Target, a bacterial DUF4911 domain-containing protein: MRLAFYTMQCEKLTLKIERREISYVRNTLESYDGMALVHTIDSATALIQVYVAPGCRDMVYSILESLRREGVSIFLTAEAKN

Starting minibinder: SEYDEIIKKLKKLLKSGGYYEAIDIVMSIFSFKQFLKLFSKFRKQGSRESAIKKVIKFIIKFLKNQ

Folding the sequences together gives this model.
């Protein structure tokens, strides 16, 4: 049976960060109510995927930039809408 | 029912620990903002893994009642 009522309502970001920063970045992003959920795709290369709520894109990018200013190395490798 | 196959797949994924595949399925059929609000609520109550399980379980119960 196929999924009948299927809505792509989130944006997915793929980030490359240092392994030691994964928990910090995840906890920071997920501390904002209803904004994002983080999935670690590959811990060896520290690829994470961030599921971003509709309307929260600018806020997520602002937080990522703030983390970069703190010295966290963050590279956005892909964007997709889900 | 129309959701029986989805429910069966989500239950199997919970049992096998495939939480992110289950999240992908749920996020394709629900309002994503409301889904993330549930995650944030449960995350404050316990571990991250527990919160993910609770969201998936909540969705299974919701689908059963449709």
């Amino acid at each position: 049976m196929r999924l009948a009522f299927y809505t792509m309502q989130c944006e997915k970001l793929t980030l490359k960060i240092e392994r030691r920063e994964i928990s910090y970045v995840r906890n920071t992003l997920e501390s904002y109510d209803g904004m994002a959920l983080v999935h670690t795709i590959d811990s060896a290369t520290a690829l994470i995927q961030v599921y971003v709520a509709p309307g929260c894109r600018d806020m997520v990018y602002s937080i990522l930039e703030s983390l970069r200013r703190e010295g966290v190395s963050i590279f956005l490798t892909a964007e997709a809408k889900n | 029912s129309e959701y029986d196959e989805i429910i069966k797949k989500l239950k199997k994924l919970l049992k096998s620990g495939g939480y992110y595949e289950a999240i992908d399925i749920v996020m394709s059929i629900f309002s994503f903002k409301q889904f993330l609000k549930l995650f944030s609520k449960f995350r404050k109550q316990g571990s991250r893994e527990s919160a993910i399980k609770k969201v998936i379980k909540f969705i299974i119960k919701f689908l059963k009642n449709q």

All structures and binding changes here are computed predictions, not measurements.

## Design 1: Ser40Tyr

Q: Binder Ser40, in helix 3, touches target Asp33 and hydrogen-bonds to the Gly34 backbone. Is Ser40Tyr worse at binding than its parent, the best design so far?

A: No, it is predicted to be equivalent, so the parent stays. Tyrosine lies against target Glu30, Asp33 and Gly34 and hydrogen-bonds to the Glu30 and Ala36 backbones. Contacts also form elsewhere, but binder Leu36 loses much of its packing, perhaps cancelling the gains.

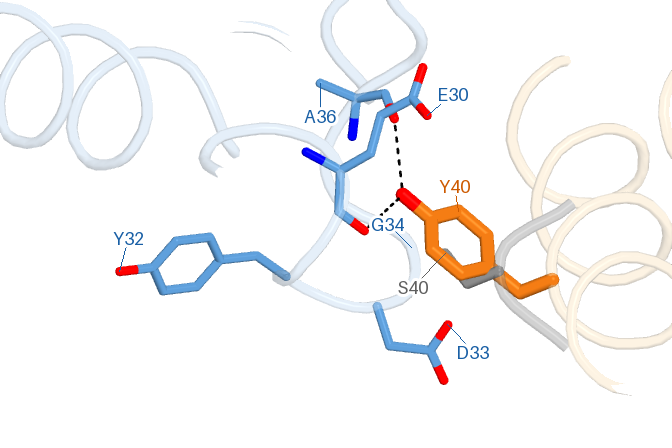
Ser40Tyr, with the old side chain gray, the new one orange, and target residues including Glu30, Asp33 and Gly34 blue. These views use one predicted model apiece and draw its polar contacts as dashes; the text counts only contacts that most of the models share.

## Design 2: Phe32Asn

Q: Binder Phe32, in helix 3, rests against target Cys10 and Tyr51 through Pro54. How does Phe32Asn affect recognition?

A: Predicted recognition is essentially the same, and Phe32 stays. Asparagine only grazes target Cys10, suggesting that the ring's packing is dispensable.

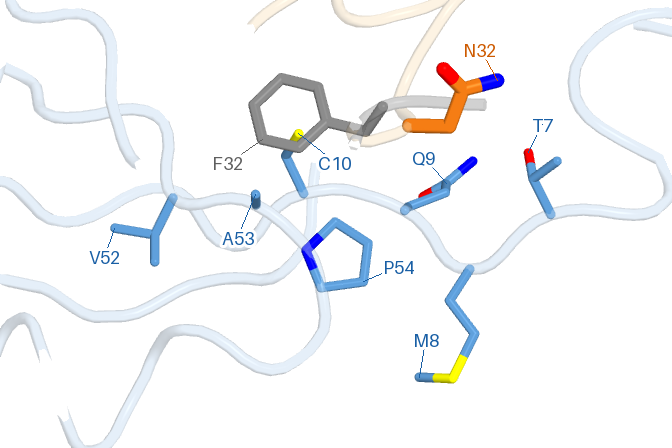
Phe32Asn beside target Cys10, Val52, Ala53 and Pro54.

## Design 3: Arg48Asn

Q: Binder Arg48, in helix 4, salt-bridges target Glu30, hydrogen-bonds to the Val38 backbone and presses against the similarly charged Arg26. Is Arg48Asn better, worse or equivalent?

A: It is a worse binder in prediction and is dropped. Its placement on the target is uncertain, but asparagine may be too short to reach arginine's partners.

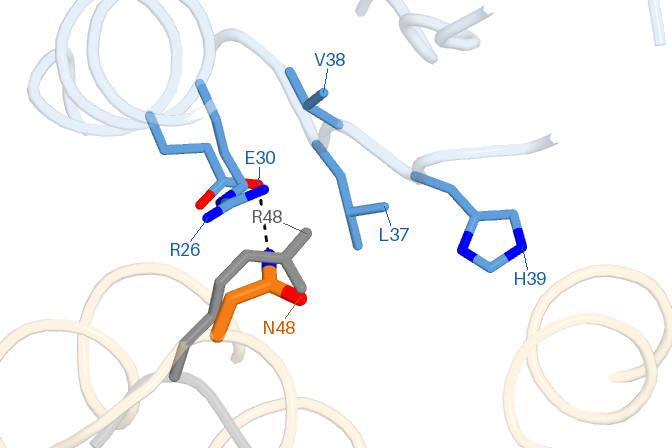
Arg48Asn with target Arg26, Glu30 and Val38.

## Design 4: Phe32Tyr

Q: Phe32Tyr adds a hydroxyl to the binder ring lying against target Cys10 and Tyr51 through Pro54. Is it worth pursuing?

A: No, it is expected to bind worse, and no reliable bound arrangement emerges. Since the smaller, polar asparagine is tolerated, the trouble may be the added length.

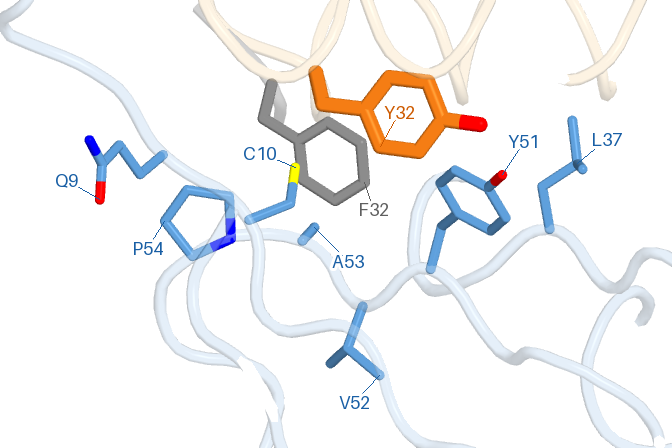
Phe32Tyr near target Cys10, Tyr51 and Ala53.

## Design 5: Tyr3Phe

Q: Binder Tyr3, in helix 1, has no consistent target contact. Does Tyr3Phe bind worse than the parent?

A: No, computed binding is equivalent, and Tyr3 stays. Phenylalanine merely brushes target Leu3, so the hydroxyl probably matters little.

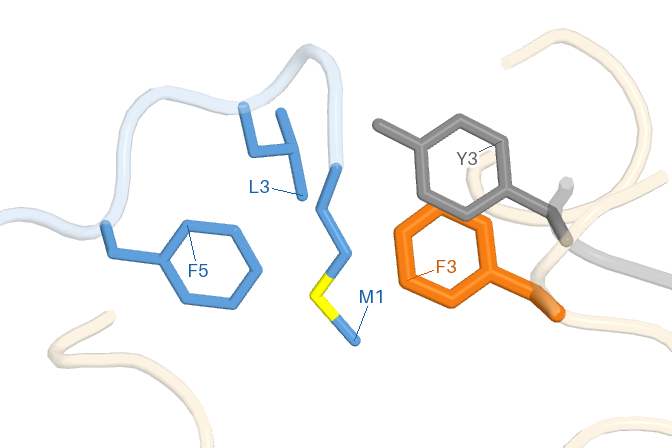
Tyr3Phe with target Met1, Leu3 and Phe5.

## Design 6: Phe39Ile

Q: Binder Phe39, in helix 3, sits against target Glu30 and Leu37. What does Phe39Ile do to recognition?

A: Predicted recognition suffers greatly, so Phe39 stays. The variant cannot be placed with confidence. Shorter, branched isoleucine plausibly fails to span the target's helix and strand as the flat ring does.

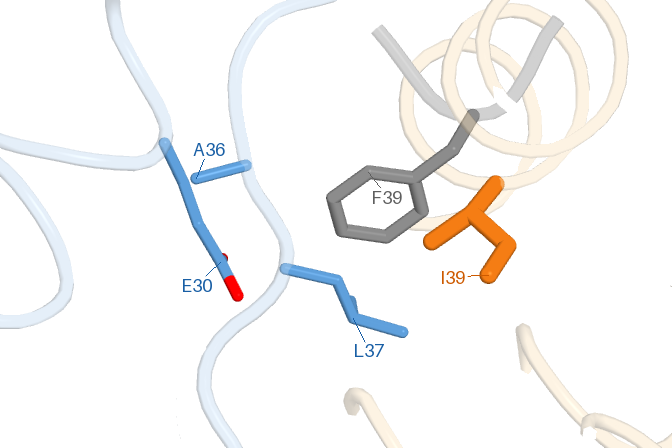
Phe39Ile beside target Glu30, Ala36 and Leu37.

## Design 7: Arg48His

Q: Arg48His replaces the binder arginine that contacts target Arg26, Glu30 and Val38. Better binder, worse binder or equivalent?

A: It is predicted to be better and becomes the parent. Histidine hydrogen-bonds to target Glu30 and the Val38 backbone while touching Arg26 and Leu37. Binder Arg43 also gains a hydrogen bond to target Asn27. Mostly neutral histidine probably eases repulsion from Arg26. Asparagine removes the charge too, so the ring's ability to keep the hydrogen bonds and packing likely matters.

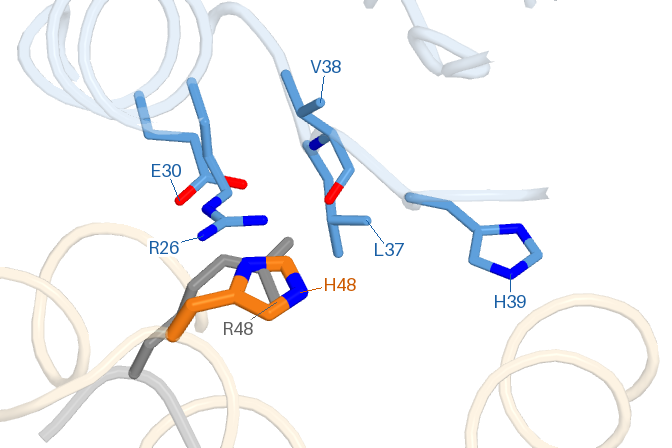
Arg48His among target Arg26, Glu30, Leu37 and Val38.

## Design 8: Leu38Gln

Q: Binder Leu38, in helix 3, makes no lasting target contact. Is Leu38Gln worth pursuing?

A: Not for binding, which is predicted to be unchanged. Glutamine finds no steady partner either, probably explaining the indifference, and Leu38 stays.

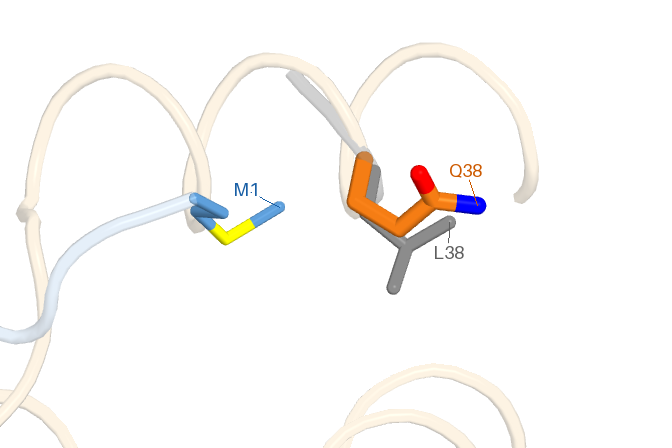
Leu38Gln with target Met1.

## Design 9: Ile29Met

Q: Binder Ile29, in helix 2, lightly touches target Ala4 and Phe5. Is Ile29Met worse than the parent?

A: No, modelled binding is equivalent, and Ile29 stays. Methionine settles against target Leu3 and Phe5, and its backbone hydrogen-bonds to that of Ala4. This terminal loop may be too mobile to reward extra contacts.

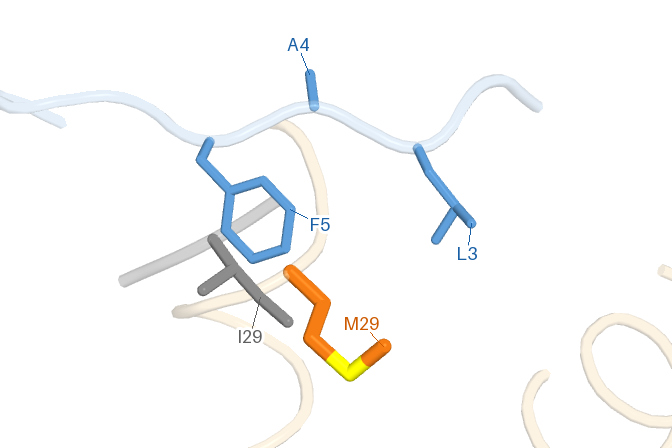
Ile29Met beside target Leu3, Ala4 and Phe5.

## Design 10: Arg43Lys

Q: Binder Arg43, in helix 3, salt-bridges target Glu30 and hydrogen-bonds to Asn27, close to the positive Arg26. How does Arg43Lys affect recognition?

A: Recognition is predicted to suffer, so Arg43 stays. Lysine keeps the salt bridge but loses the bond to Asn27. Arginine's broad guanidinium group seems better able to engage both partners.

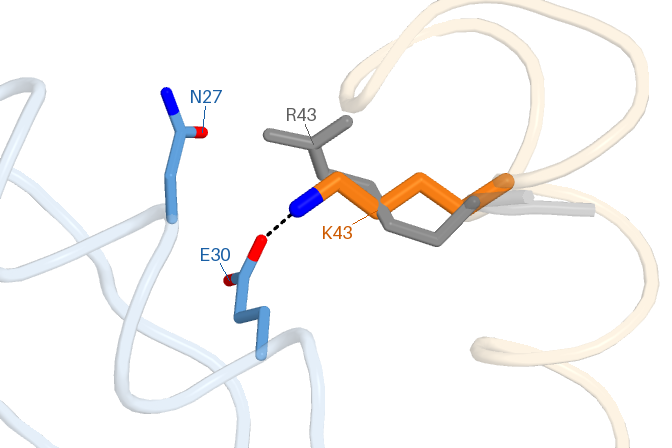
Arg43Lys with target Asn27 and Glu30.

## Design 11: Phe62Leu

Q: Binder Phe62, in helix 4, leans on target Leu3. Is Phe62Leu better, worse or equivalent?

A: Computed binding is better, and Leu62 joins His48 in the parent. Leucine rests on target Met1 instead. A smaller side chain may fit more easily beside this loop, though the exchange of contacts alone does not explain the gain.

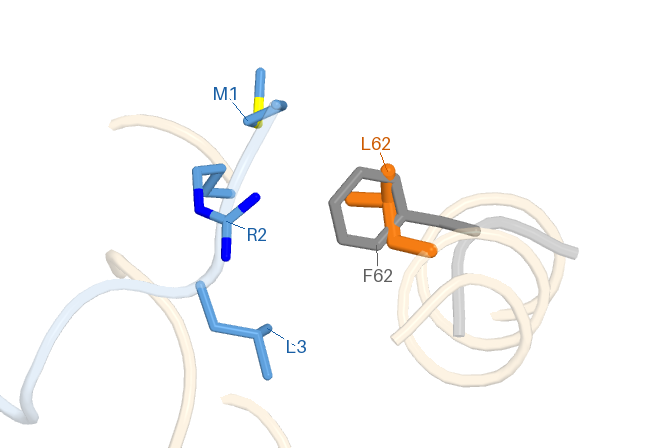
Phe62Leu near target Met1, Arg2 and Leu3.

## Design 12: Met27Ile

Q: Binder Met27, in helix 2, lies against target Tyr51. Is Met27Ile worth pursuing?

A: Not for predicted binding, which is unchanged, so Met27 stays. Isoleucine touches target Cys10 and makes a backbone hydrogen bond to Gln9, possibly compensating for the lost Tyr51 contact.

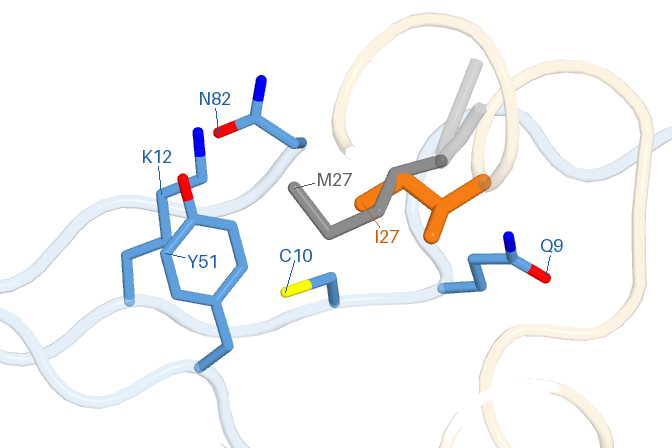
Met27Ile with target Gln9, Cys10 and Tyr51.

## Design 13: Met27Val

Q: Met27Val shortens the same binder side chain on target Tyr51. Does it bind worse than the parent?

A: No, it is expected to be equivalent, and the parent stands. Valine makes only the backbone hydrogen bond to target Gln9, suggesting that side-chain packing here contributes little.

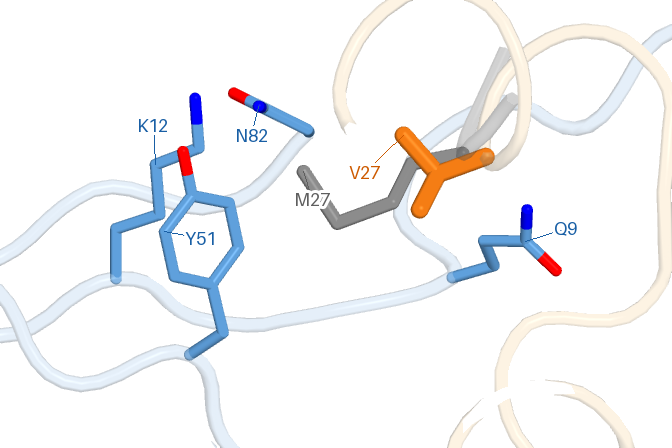
Met27Val near target Gln9, Lys12 and Tyr51.

## Design 14: Tyr20Phe

Q: Binder Tyr20, in helix 2, contacts target His39. What is the effect of Tyr20Phe on recognition?

A: Predicted recognition improves, and the mutation is carried forward. Phenylalanine nestles against target Leu37, Val38, His39 and Tyr51, while binder His48 loses its Leu37 contact. Without a hydroxyl needing water or a bonding partner, the ring can probably settle further onto these strands.

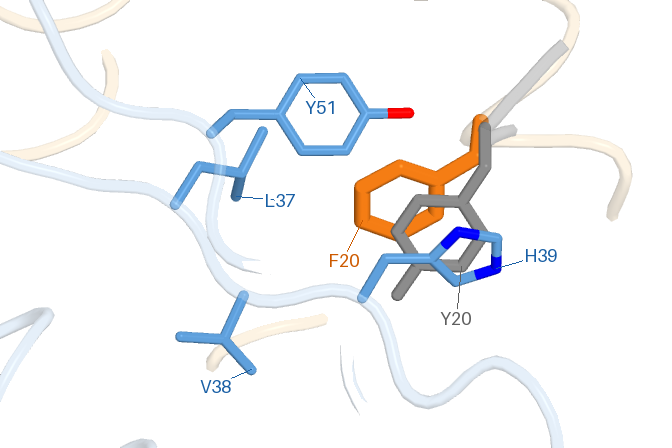
Tyr20Phe beside target Leu37, Val38, His39 and Tyr51.

## Design 15: Arg43Lys

Q: In the current parent, binder Arg43 still engages target Asn27 and Glu30 near Arg26. Is Arg43Lys better, worse or equivalent here?

A: It is predicted to be far worse and is dropped. Lysine keeps the Glu30 salt bridge and hydrogen-bonds to that residue's backbone, but again loses Asn27. Binder Lys44 also loses its salt bridge to target Asp33, which may explain the larger penalty.

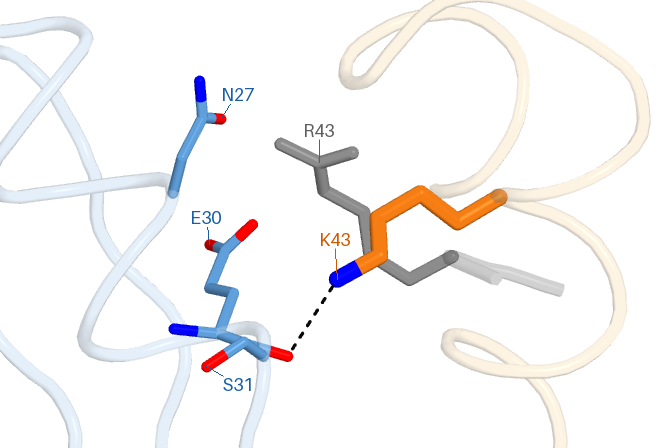
Arg43Lys with target Asn27, Glu30 and Ser31.

## Design 16: Leu62Lys

Q: Binder Leu62, in helix 4, rests on target Met1. Is Leu62Lys worth pursuing?

A: Not for binding, which is modelled as unchanged, so Leu62 stays. Lysine has no stable target contact, but binder Tyr3 and Gln66 gain hydrogen bonds to the target Met1 backbone, and binder Ile29 replaces Leu63 against target Leu3. The earlier gain here may thus owe more to removing phenylalanine than to adding leucine.

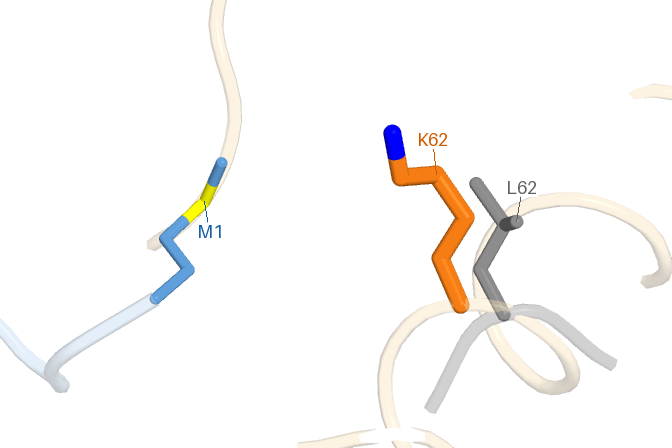
Leu62Lys with target Met1.

## Design 17: Gln66Leu

Q: Gln66, at the binder's C-terminus, touches target Leu3. Is Gln66Leu worse than the parent?

A: No, predicted binding is equivalent, and Gln66 stays. Leucine contacts target Met1 instead, apparently an even trade.

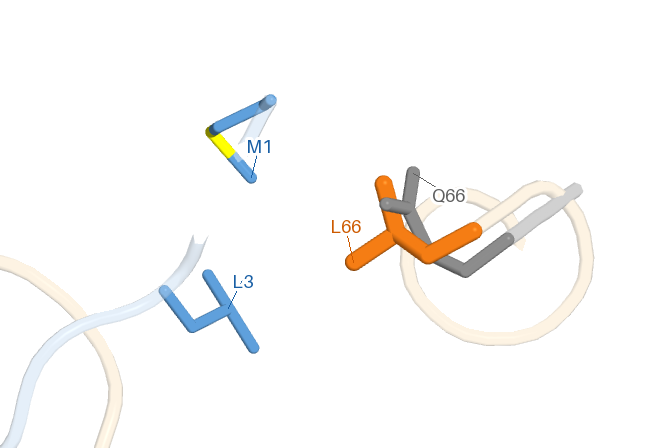
Gln66Leu near target Met1 and Leu3.

## What the predictions favor

The best overall is design 14, which combines Tyr20Phe/Arg48His/Phe62Leu and is predicted to bind far better than the starting minibinder.

Final sequence: SEYDEIIKKLKKLLKSGGYFEAIDIVMSIFSFKQFLKLFSKFRKQGSHESAIKKVIKFIIKLLKNQ

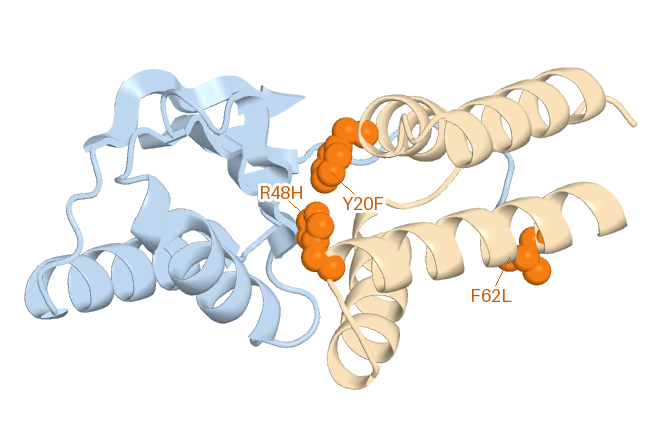
The final complex, with the target pale blue, the binder pale orange and the Tyr20Phe/Arg48His/Phe62Leu side chains as orange spheres.

The predictions favor hydrophobic cover around target Leu37, supplied by binder Phe20, Ile23, Leu36, Phe39 and Ile52. Phenylalanine is preferred to tyrosine at binder position 20, and strongly preferred to isoleucine at 39.

Beside this patch, they favor polar side chains that reach several partners: binder Arg43 for target Asn27 and Glu30, and binder His48 for target Glu30 and the Val38 backbone. Salt bridges from binder Asp24 to target Lys12 and binder Lys44 to target Asp33 are also present, though neither is tested directly.

On the binder, the predictions argue against lysine at 43, asparagine or arginine at 48, tyrosine at 32 and phenylalanine at 62. The mutations tried at 3, 27, 29, 38, 40 and 66 leave expected binding about the same, even when they add contacts.